The target is a Neisseria sequence annotated as excinuclease ABC subunit A, and may represent a single domain of that protein.

Target sequence: MGEGRKINNKGKNEAYMCSASAALNSKEAHEVLNPAIKVSYGSTGNQTLVSRQVANAVRKTPDETCQRAFLSAVKRFQSSAVKQNAKSVRLVSYFDKQTKGGSEYECHIGTWNSRVVLKGSLH

The site considered here consists mainly of strands and adjoining loops, with a few helical residues. It presents several arginines among polar and hydrophobic side chains. The binder is a 117-residue nanobody (VHH), numbered sequentially rather than by an antibody scheme.

Starting binder sequence: QLQLVESGGGLVQAGGSLRLSCTASGSTLAMGWFRQGPGKEREFVAMIFISDGSTYYADSVKGRFTISRDNAKNTLYLQMNSLKSEDTAVYYCAADDESTDPFAPVWGKGTRVTVSS

Predicted structure:
Amino acid sequence: MGEGRKINNKGKNEAYMCSASAALNSKEAHEVLNPAIKVSYGSTGNQTLVSRQVANAVRKTPDETCQRAFLSAVKRFQSSAVKQNAKSVRLVSYFDKQTKGGSEYECHIGTWNSRVVLKGSLH
Amino acid sequence: QLQLVESGGGLVQAGGSLRLSCTASGSTLAMGWFRQGPGKEREFVAMIFISDGSTYYADSVKGRFTISRDNAKNTLYLQMNSLKSEDTAVYYCAADDESTDPFAPVWGKGTRVTVSS
Repeated sequence: MGEGRKINNKGKNEAYMCSASAALNSKEAHEVLNPAIKVSYGSTGNQTLVSRQVANAVRKTPDETCQRAFLSAVKRFQSSAVKQNAKSVRLVSYFDKQTKGGSEYECHIGTWNSRVVLKGSLH
Repeated sequence: QLQLVESGGGLVQAGGSLRLSCTASGSTLAMGWFRQGPGKEREFVAMIFISDGSTYYADSVKGRFTISRDNAKNTLYLQMNSLKSEDTAVYYCAADDESTDPFAPVWGKGTRVTVSS
């Protein structure tokens, strides 16, 4: 999450906008992501895929659970890139089927897990 | 529209074992178990994430309970060993719905577990 900000204070679910660069430059990202597949965040090409990922929120801070869900979604795109012999992925936020370019990803935290939804293209 | 059907609850003596099952009618991203004991709030027991198979347990059950999933049957299991009277509760299956927002877990109706001393 990095310098993420809460954008929803209704109900049990909390929604946050989180820094993609903070997550991508984190220690966790360096440990789990495939360095052979370049990740660019903020825009996509024409042919896109969607990935929805969740992470454990029980006994986790919003920063921890959101970053894990985001990196899980990024890892799924990297795996798809490997299968298609692509070298890079271009990603954007896609929560609620709303394409949002720019530097942030949207994370929703519920009773027991967080969710991140990304859209991306393989290159 | 995801539906969860639990089974396997019953009466068991302390030190005994039970296996709970929960069958999901559709795709899930994560599944787990919660329980509610007499006069208590519903509490987390265990969960499993479908994408990587990772599992998480409440401290009170770690080492005694094992969560697992049969992918072919779309069925979640909770193996409960070394049961104690404190494990008496209604056990609820929970899952993340594959549908979009709003994000919320889907709950089963629960299955009762009673541990007698």

All structures and effects on binding described here come from computation, not experiment. Each design introduces substitutions into the reference, the best binder up to that point. The first reference is the starting sequence, which cannot be placed reliably on the target.

## Design 1: G32W and D96S

The G32W/D96S variant is predicted to underperform the reference in binding the target. It adds a bulky ring at binder position 32 and removes a charge at 96. Neither sequence has a dependable pose, so contacts cannot explain the result, and the pair is dropped.

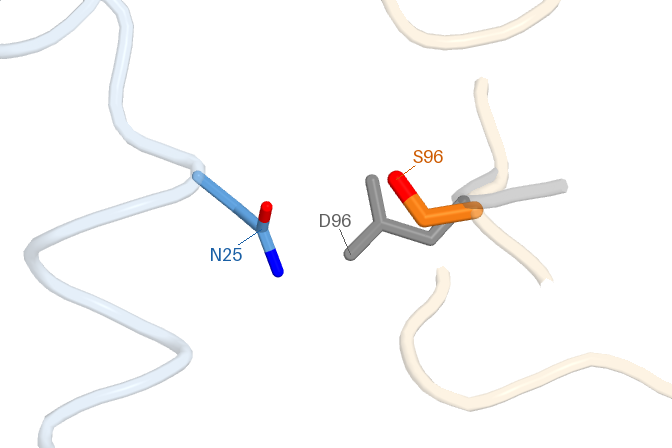
D96S near target Asn25, with the previous binder overlaid on the new pose (old side chain gray, new side chain orange, target residues blue). Each close-up shows one of several predicted models, with close polar atoms joined by dashes; the description keeps to bonds found in a majority of the models.

## Design 2: M47F

Our model suggests that M47F hinders recognition of the target. A rigid ring replaces the binder's flexible Met47, but the binding geometry remains uncertain and no cause can be assigned. Methionine is retained.

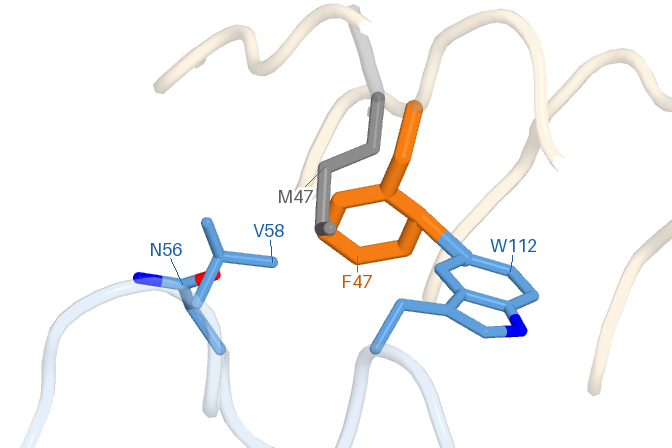
M47F with target Asn56, Val58 and Trp112.

## Design 3: M47Y

Set against the reference, M47Y is computed to bind less well. Tyrosine offers a hydroxyl as well as a ring, yet again there is no trustworthy pose to interpret. The starting sequence remains the reference.

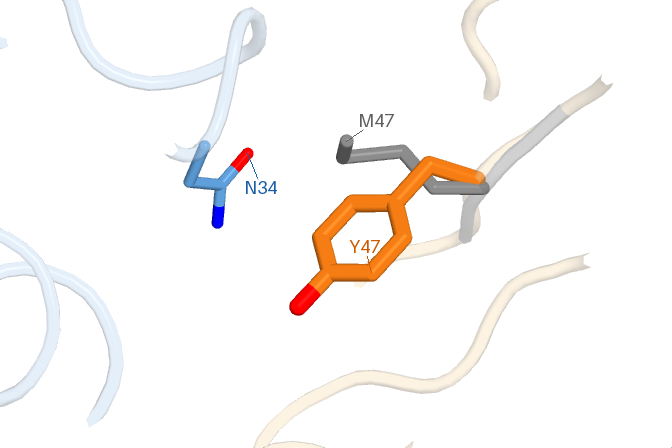
M47Y near target Asn34, with the previous binder overlaid on the new pose.

## Design 4: T100E and A104E

Consider T100E with A104E, which together greatly improve predicted binding. The binder now adopts a defined pose. Its Glu100 lies at the fringe of target Arg52, Phe95, Asp96, Lys97 and Arg115, and its Glu104 grazes target Thr111. Added negative charge plausibly suits this largely basic surface, although such light contacts explain little and neither substitution is tested alone. Both are carried forward.

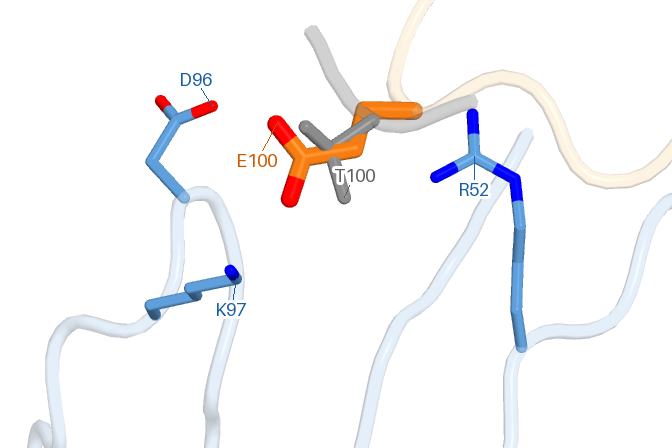
T100E with target Arg52, Asp96 and Lys97.

## Design 5: P102D and F103L

As a variant of the reference, P102D/F103L is a weaker predicted binder. Binder Pro102 rests against target Arg115, which aspartate scarcely reaches. Binder Leu103 lies against target His108, Ile109, Gly110, Ser114 and Arg115, without the backbone hydrogen bonds that phenylalanine makes to target Thr111. These losses may outweigh a new salt bridge between binder Asp101 and target Arg52. The reference stands.

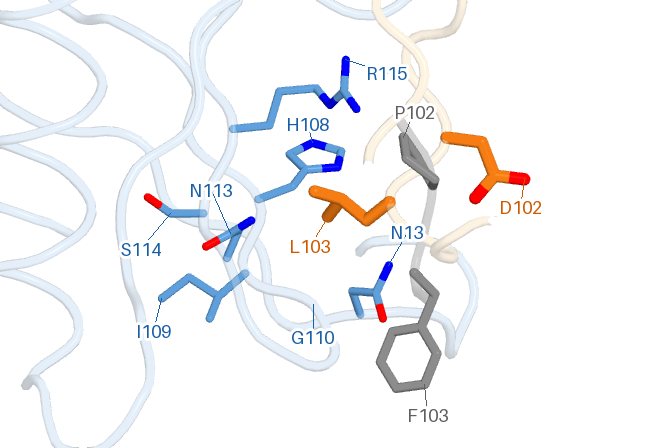
F103L and P102D with target His108, Ile109, Gly110 and Arg115, the previous binder overlaid on the new pose.

## Design 6: F49I

F49I in the binder is expected to raise affinity for the target. Phenylalanine contacts target Val54, Ala55, Asn56 and Asn113, whereas isoleucine keeps only Ala55. Binder Met47 now reaches target Asn113, suggesting that the smaller side chain lets nearby residues settle more favorably. Ile49 joins the reference.

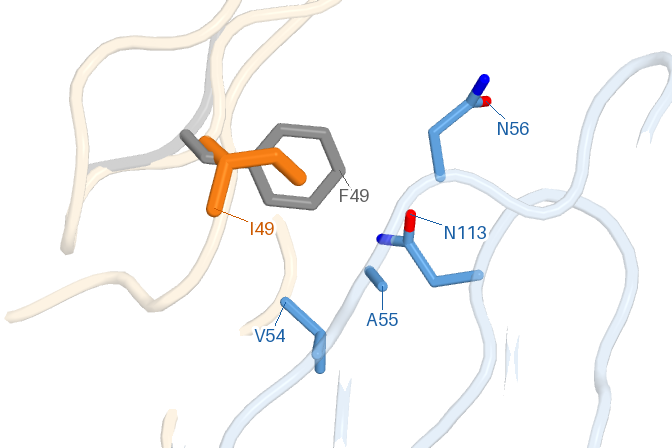
F49I with target Val54, Ala55, Asn56 and Asn113.

## Design 7: M47Y and S51D

Modelled binding of the M47Y/S51D variant falls far below that of the reference. Binder Tyr47 keeps methionine's packing partners and adds hydrogen bonds to target Asn56 and the Trp112 backbone. Binder position 51 exchanges a hydrogen bond to target Gln53 for a salt bridge with Arg76. Elsewhere, binder Asp101 loses its packing against target Phe95 and His108, so the local gains may come at the expense of the wider fit. Neither substitution is kept.

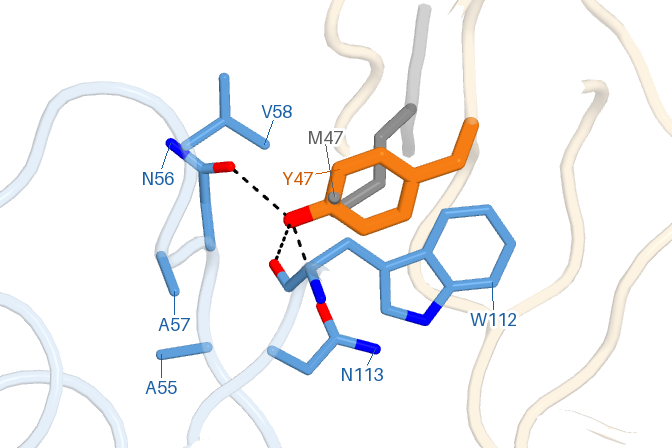
M47Y with target Asn56, Trp112, Asn113 and neighboring residues.

## Design 8: E100S

Our model suggests that E100S has little effect on recognition of the target. Binder Glu100 forms a salt bridge with target Arg52 but also sits near the like-charged target Asp96. Serine gives up both and makes a backbone hydrogen bond to target Arg115. The lost attraction and relieved repulsion may roughly cancel. The reference keeps Glu100.

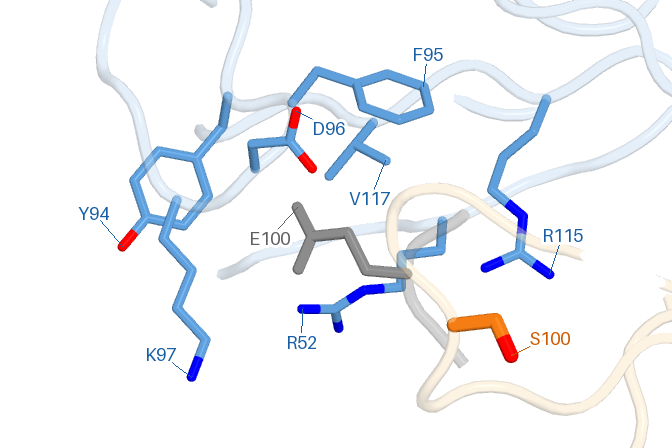
E100S with target Arg52, Phe95, Asp96 and Arg115.

## Design 9: A30W

Compared with the reference, A30W is computed to bind much more poorly. Binder Ala30 lies just within reach of target Val54, Trp112 and Asn113, and with tryptophan there the binder can no longer be positioned reliably. The large ring probably lacks room. Alanine stays.

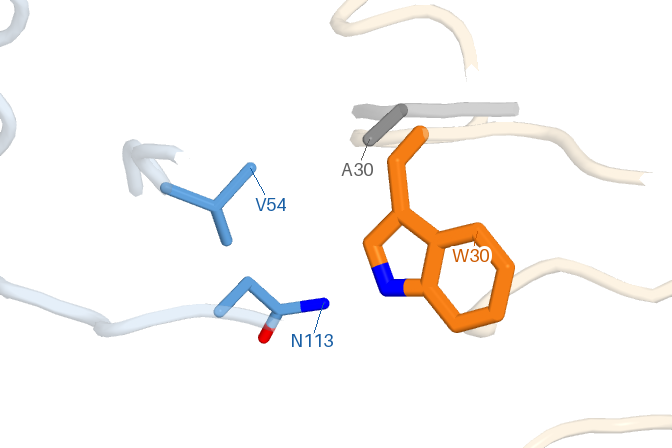
A30W with target Val54 and Asn113.

## Design 10: Y56Q and D101I

Consider Y56Q with D101I, a pair that worsens predicted binding. Binder position 56 contacts target Asn56 with either side chain. Binder Asp101 hydrogen-bonds to target Asn13 and His108 and lies against Phe95, whereas isoleucine finds no lasting partner. This makes position 101 the likelier cause, though the two effects are not separated. The pair is discarded.

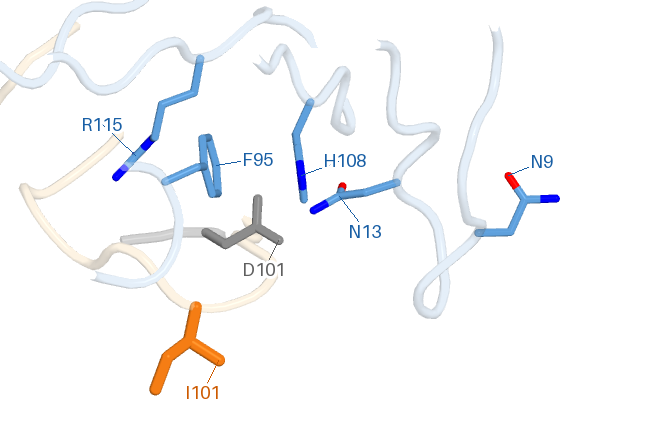
D101I with target Asn13, Phe95, His108 and Arg115.

## Design 11: A95I and D96Y

As a variant of the reference, A95I/D96Y is modelled as a much weaker binder. Binder position 95 loses a marginal contact with target Trp112. Replacing binder Asp96 broadens packing but removes a salt bridge to target Arg115 and a hydrogen bond to target Trp112. The pose shifts, and binder Phe44 parts from target Val58. Added bulk, lost charge or both may be responsible, and the reference is unchanged.

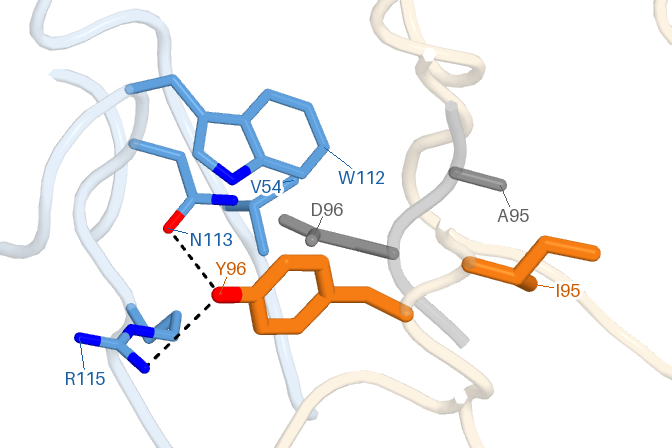
D96Y and A95I with target Val54, Trp112, Asn113 and Arg115.

## Design 12: S54G and F103Y

S54G and F103Y in the binder are expected to leave affinity essentially intact. Binder Ser54 only brushes target Arg68, so glycine appears to forfeit little. Binder Tyr103 reproduces phenylalanine's packing against target Lys12, Asn13 and Thr111, along with its backbone hydrogen bonds to Thr111. Neither substitution is adopted.

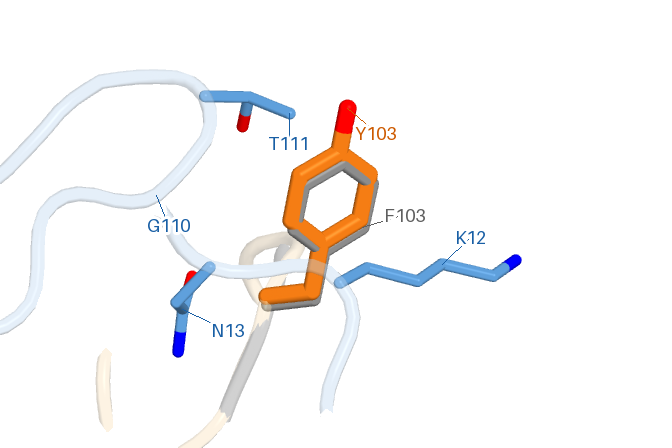
F103Y with target Lys12, Asn13, Gly110 and Thr111.

## Design 13: E100T and F103V

The E100T/F103V variant is predicted to outperform the reference in binding. Binder position 100 returns to threonine, losing the salt bridge to target Arg52 and the close approach to target Asp96 while making backbone hydrogen bonds to target Arg52 and Arg115. At binder position 103, valine leaves target Lys12 and Thr111, keeps Asn13, and fits against His108, Ile109, Gly110, Ser114 and Arg115.

Binder Phe34 and Phe44 gain contacts with target Thr111 and Trp112, respectively, while binder Ile49 loses target Ala55. The benefit may therefore reflect a broader resettling of the interface. Both substitutions are carried forward.

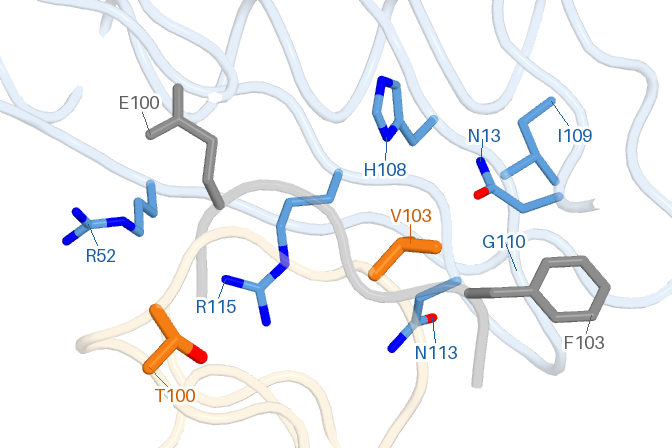
F103V and E100T with target Asn13, Arg52, His108 and Arg115, the previous binder overlaid on the new pose.

## Design 14: S51R and P105E

Our model suggests that S51R with P105E severely hinders recognition of the target. Binder Ser51 makes little contact, whereas arginine places a positive charge beside target Arg76. At binder position 105, glutamate gains hydrogen bonds to target Thr111 and a salt bridge with Arg115, but loses proline's packing against Trp112. Repulsion and lost packing could each contribute. The reference is retained.

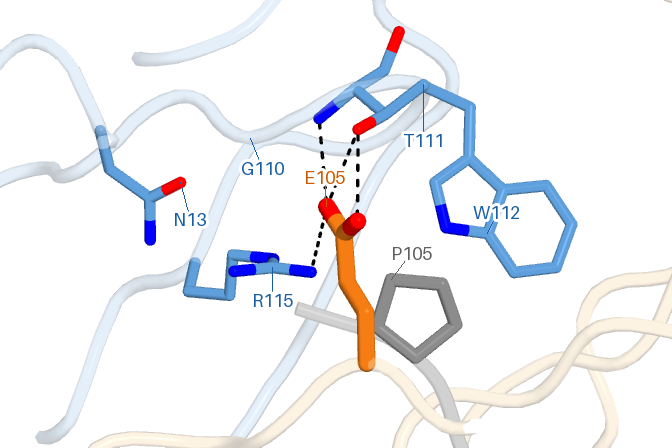
P105E with target Thr111, Trp112 and Arg115.

## Design 15: V103P and E104P

Relative to the reference, V103P/E104P is computed to bind far less well. Binder Pro103 retains only target Arg115 among valine's partners, and binder Pro104 lacks glutamate's contact with target Gly110 and hydrogen bonds to Thr111. Together with binder Pro102 and Pro105, the new residues form a proline run that may be too rigid to follow the surface. Both are dropped.

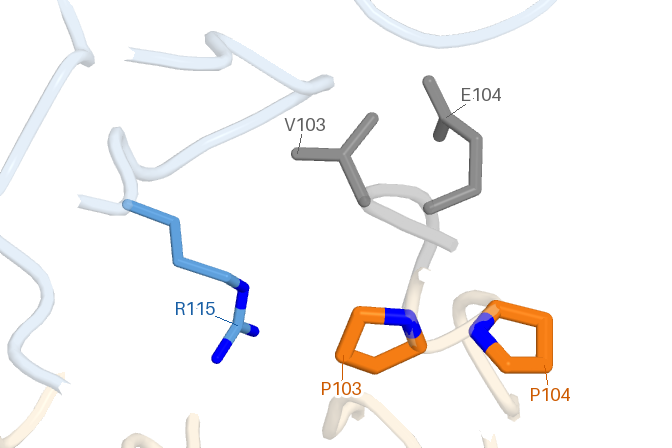
V103P and E104P with target Arg115, the previous binder overlaid on the new pose.

## Design 16: M47Y and T100S

Consider M47Y with T100S, which sharply worsen predicted binding. Binder Tyr47 adds hydrogen bonds to target Asn56, Asn113 and the Trp112 backbone. Binder Ser100 keeps the backbone hydrogen bond to target Arg115 but loses that to Arg52, as does binder Glu98. The effects are not separated, although every design with an aromatic residue at position 47 has fared worse than its reference. Neither substitution is retained.

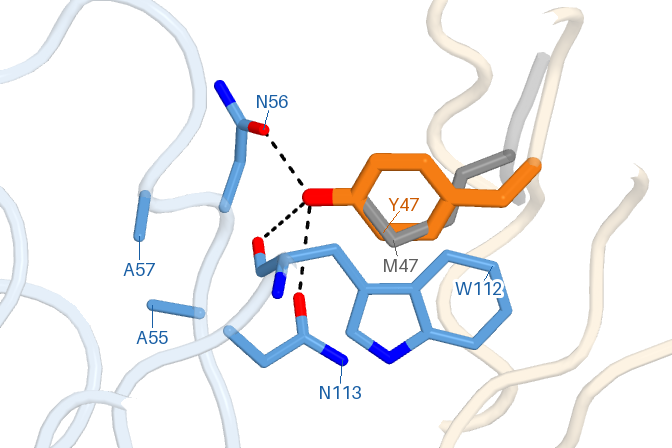
M47Y with target Ala55, Asn56, Trp112 and Asn113.

## Design 17: L29Q and A94S

As a variant of the reference, L29Q/A94S is a far weaker predicted binder. Binder Gln29 hydrogen-bonds to the backbone of target Arg52 but loses leucine's contact with Gln53. Binder Ser94 stays against target Trp112 and adds a hydrogen bond to it. The new bonds may not repay the cost of removing two polar groups from water. The reference stands.

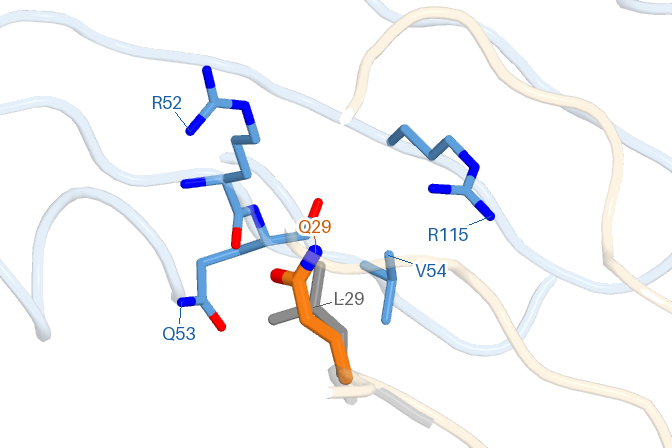
L29Q with target Arg52, Gln53, Val54 and Arg115.

## Design 18: D101M

D101M in the binder is expected to lower affinity for the target. Methionine preserves contact with target Phe95 but loses the salt bridge to Arg52, packing against Val117 and a hydrogen bond to the backbone of target Asp96. Those interactions appear to outweigh any repulsion between the two aspartates, and the binder keeps Asp101.

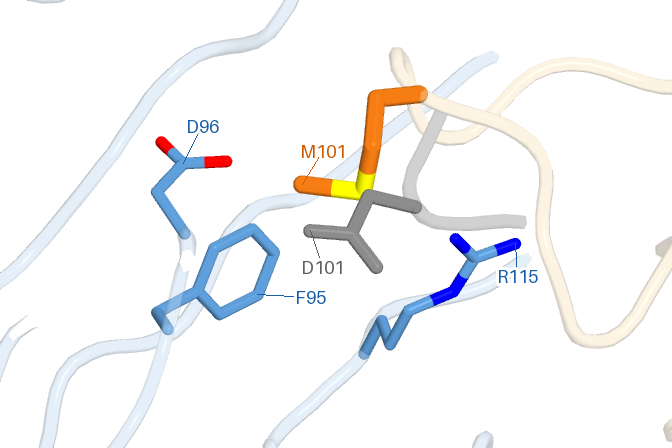
D101M with target Phe95, Asp96 and Arg115, the previous binder overlaid on the new pose.

## Design 19: L29F and D52G

The L29F/D52G variant is predicted to underperform the reference by a wide margin. Binder Phe29 keeps target Arg52 and Val54 but exchanges Gln53 for Arg115. Removing binder Asp52 eliminates a salt bridge with target Arg68, and the bridge from binder Glu98 to target Arg76 also disappears. Lost charge pairing is a plausible cause, though the larger ring may contribute. The pair is not adopted.

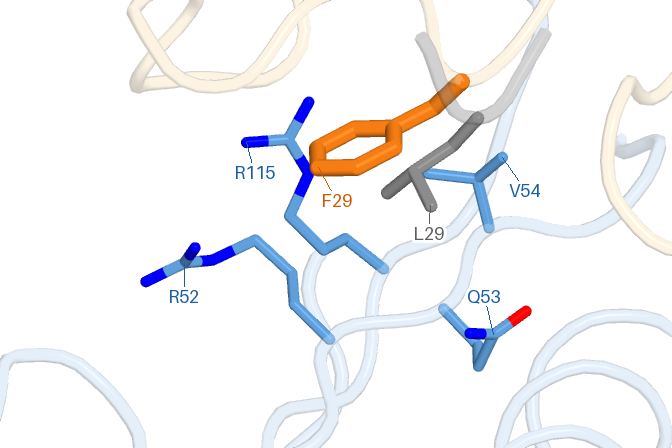
L29F with target Arg52, Gln53, Val54 and Arg115.

## Final design and interface preferences

Design 13 is the best overall, with a confidently modelled interface and much better predicted binding than the start. It carries F49I, F103V and A104E, position 100 having returned to threonine.

Final binder sequence: QLQLVESGGGLVQAGGSLRLSCTASGSTLAMGWFRQGPGKEREFVAMIIISDGSTYYADSVKGRFTISRDNAKNTLYLQMNSLKSEDTAVYYCAADDESTDPVEPVWGKGTRVTVSS

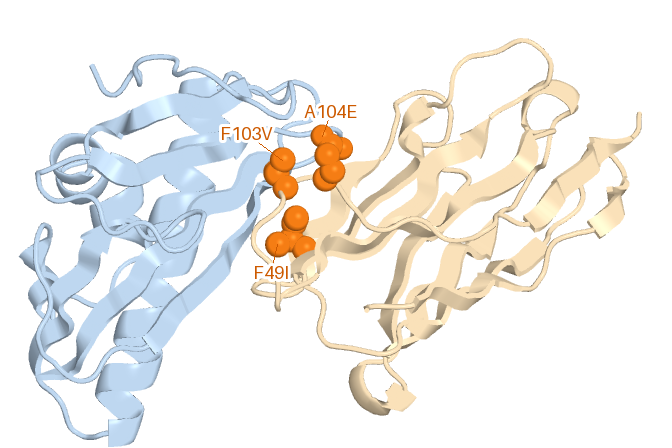
The final complex, with the target in pale blue, the binder in pale orange and side chains that differ from the start as orange spheres.

The predictions favor a binder that meets the target's arginines with well-placed acidic side chains. Binder Asp52, Asp59, Glu98 and Asp101 pair with target Arg68, Arg59, Arg76 and Arg52, respectively, although only Asp101 is tested by a single substitution. The binder's 96–105 loop carries much of the interface. It makes backbone hydrogen bonds to target Arg52 and Arg115, its Asp96 bonds to target Trp112 and Asn113, and its Glu104 bonds to target Thr111. Position 100 does not appear to need a charge.

Around target Val54, Thr111 and Trp112, the models favor nonpolar packing from binder Leu29, Phe34, Phe44, Met47, Ala94, Pro105 and Trp107. They prefer modest size at several binder positions: alanine at 30, methionine at 47, isoleucine at 49 and, alongside Thr100, valine at 103. They disfavor tryptophan at 30, aromatics at 47 and nonpolar residues at 101. Paired substitutions also argue, less directly, against bulk at 95 and 96, polar residues at 29 and 94, prolines at 103 and 104, and positive charge near target Arg76. An added hydrogen bond or salt bridge often fails to improve predicted binding when contacts elsewhere are lost.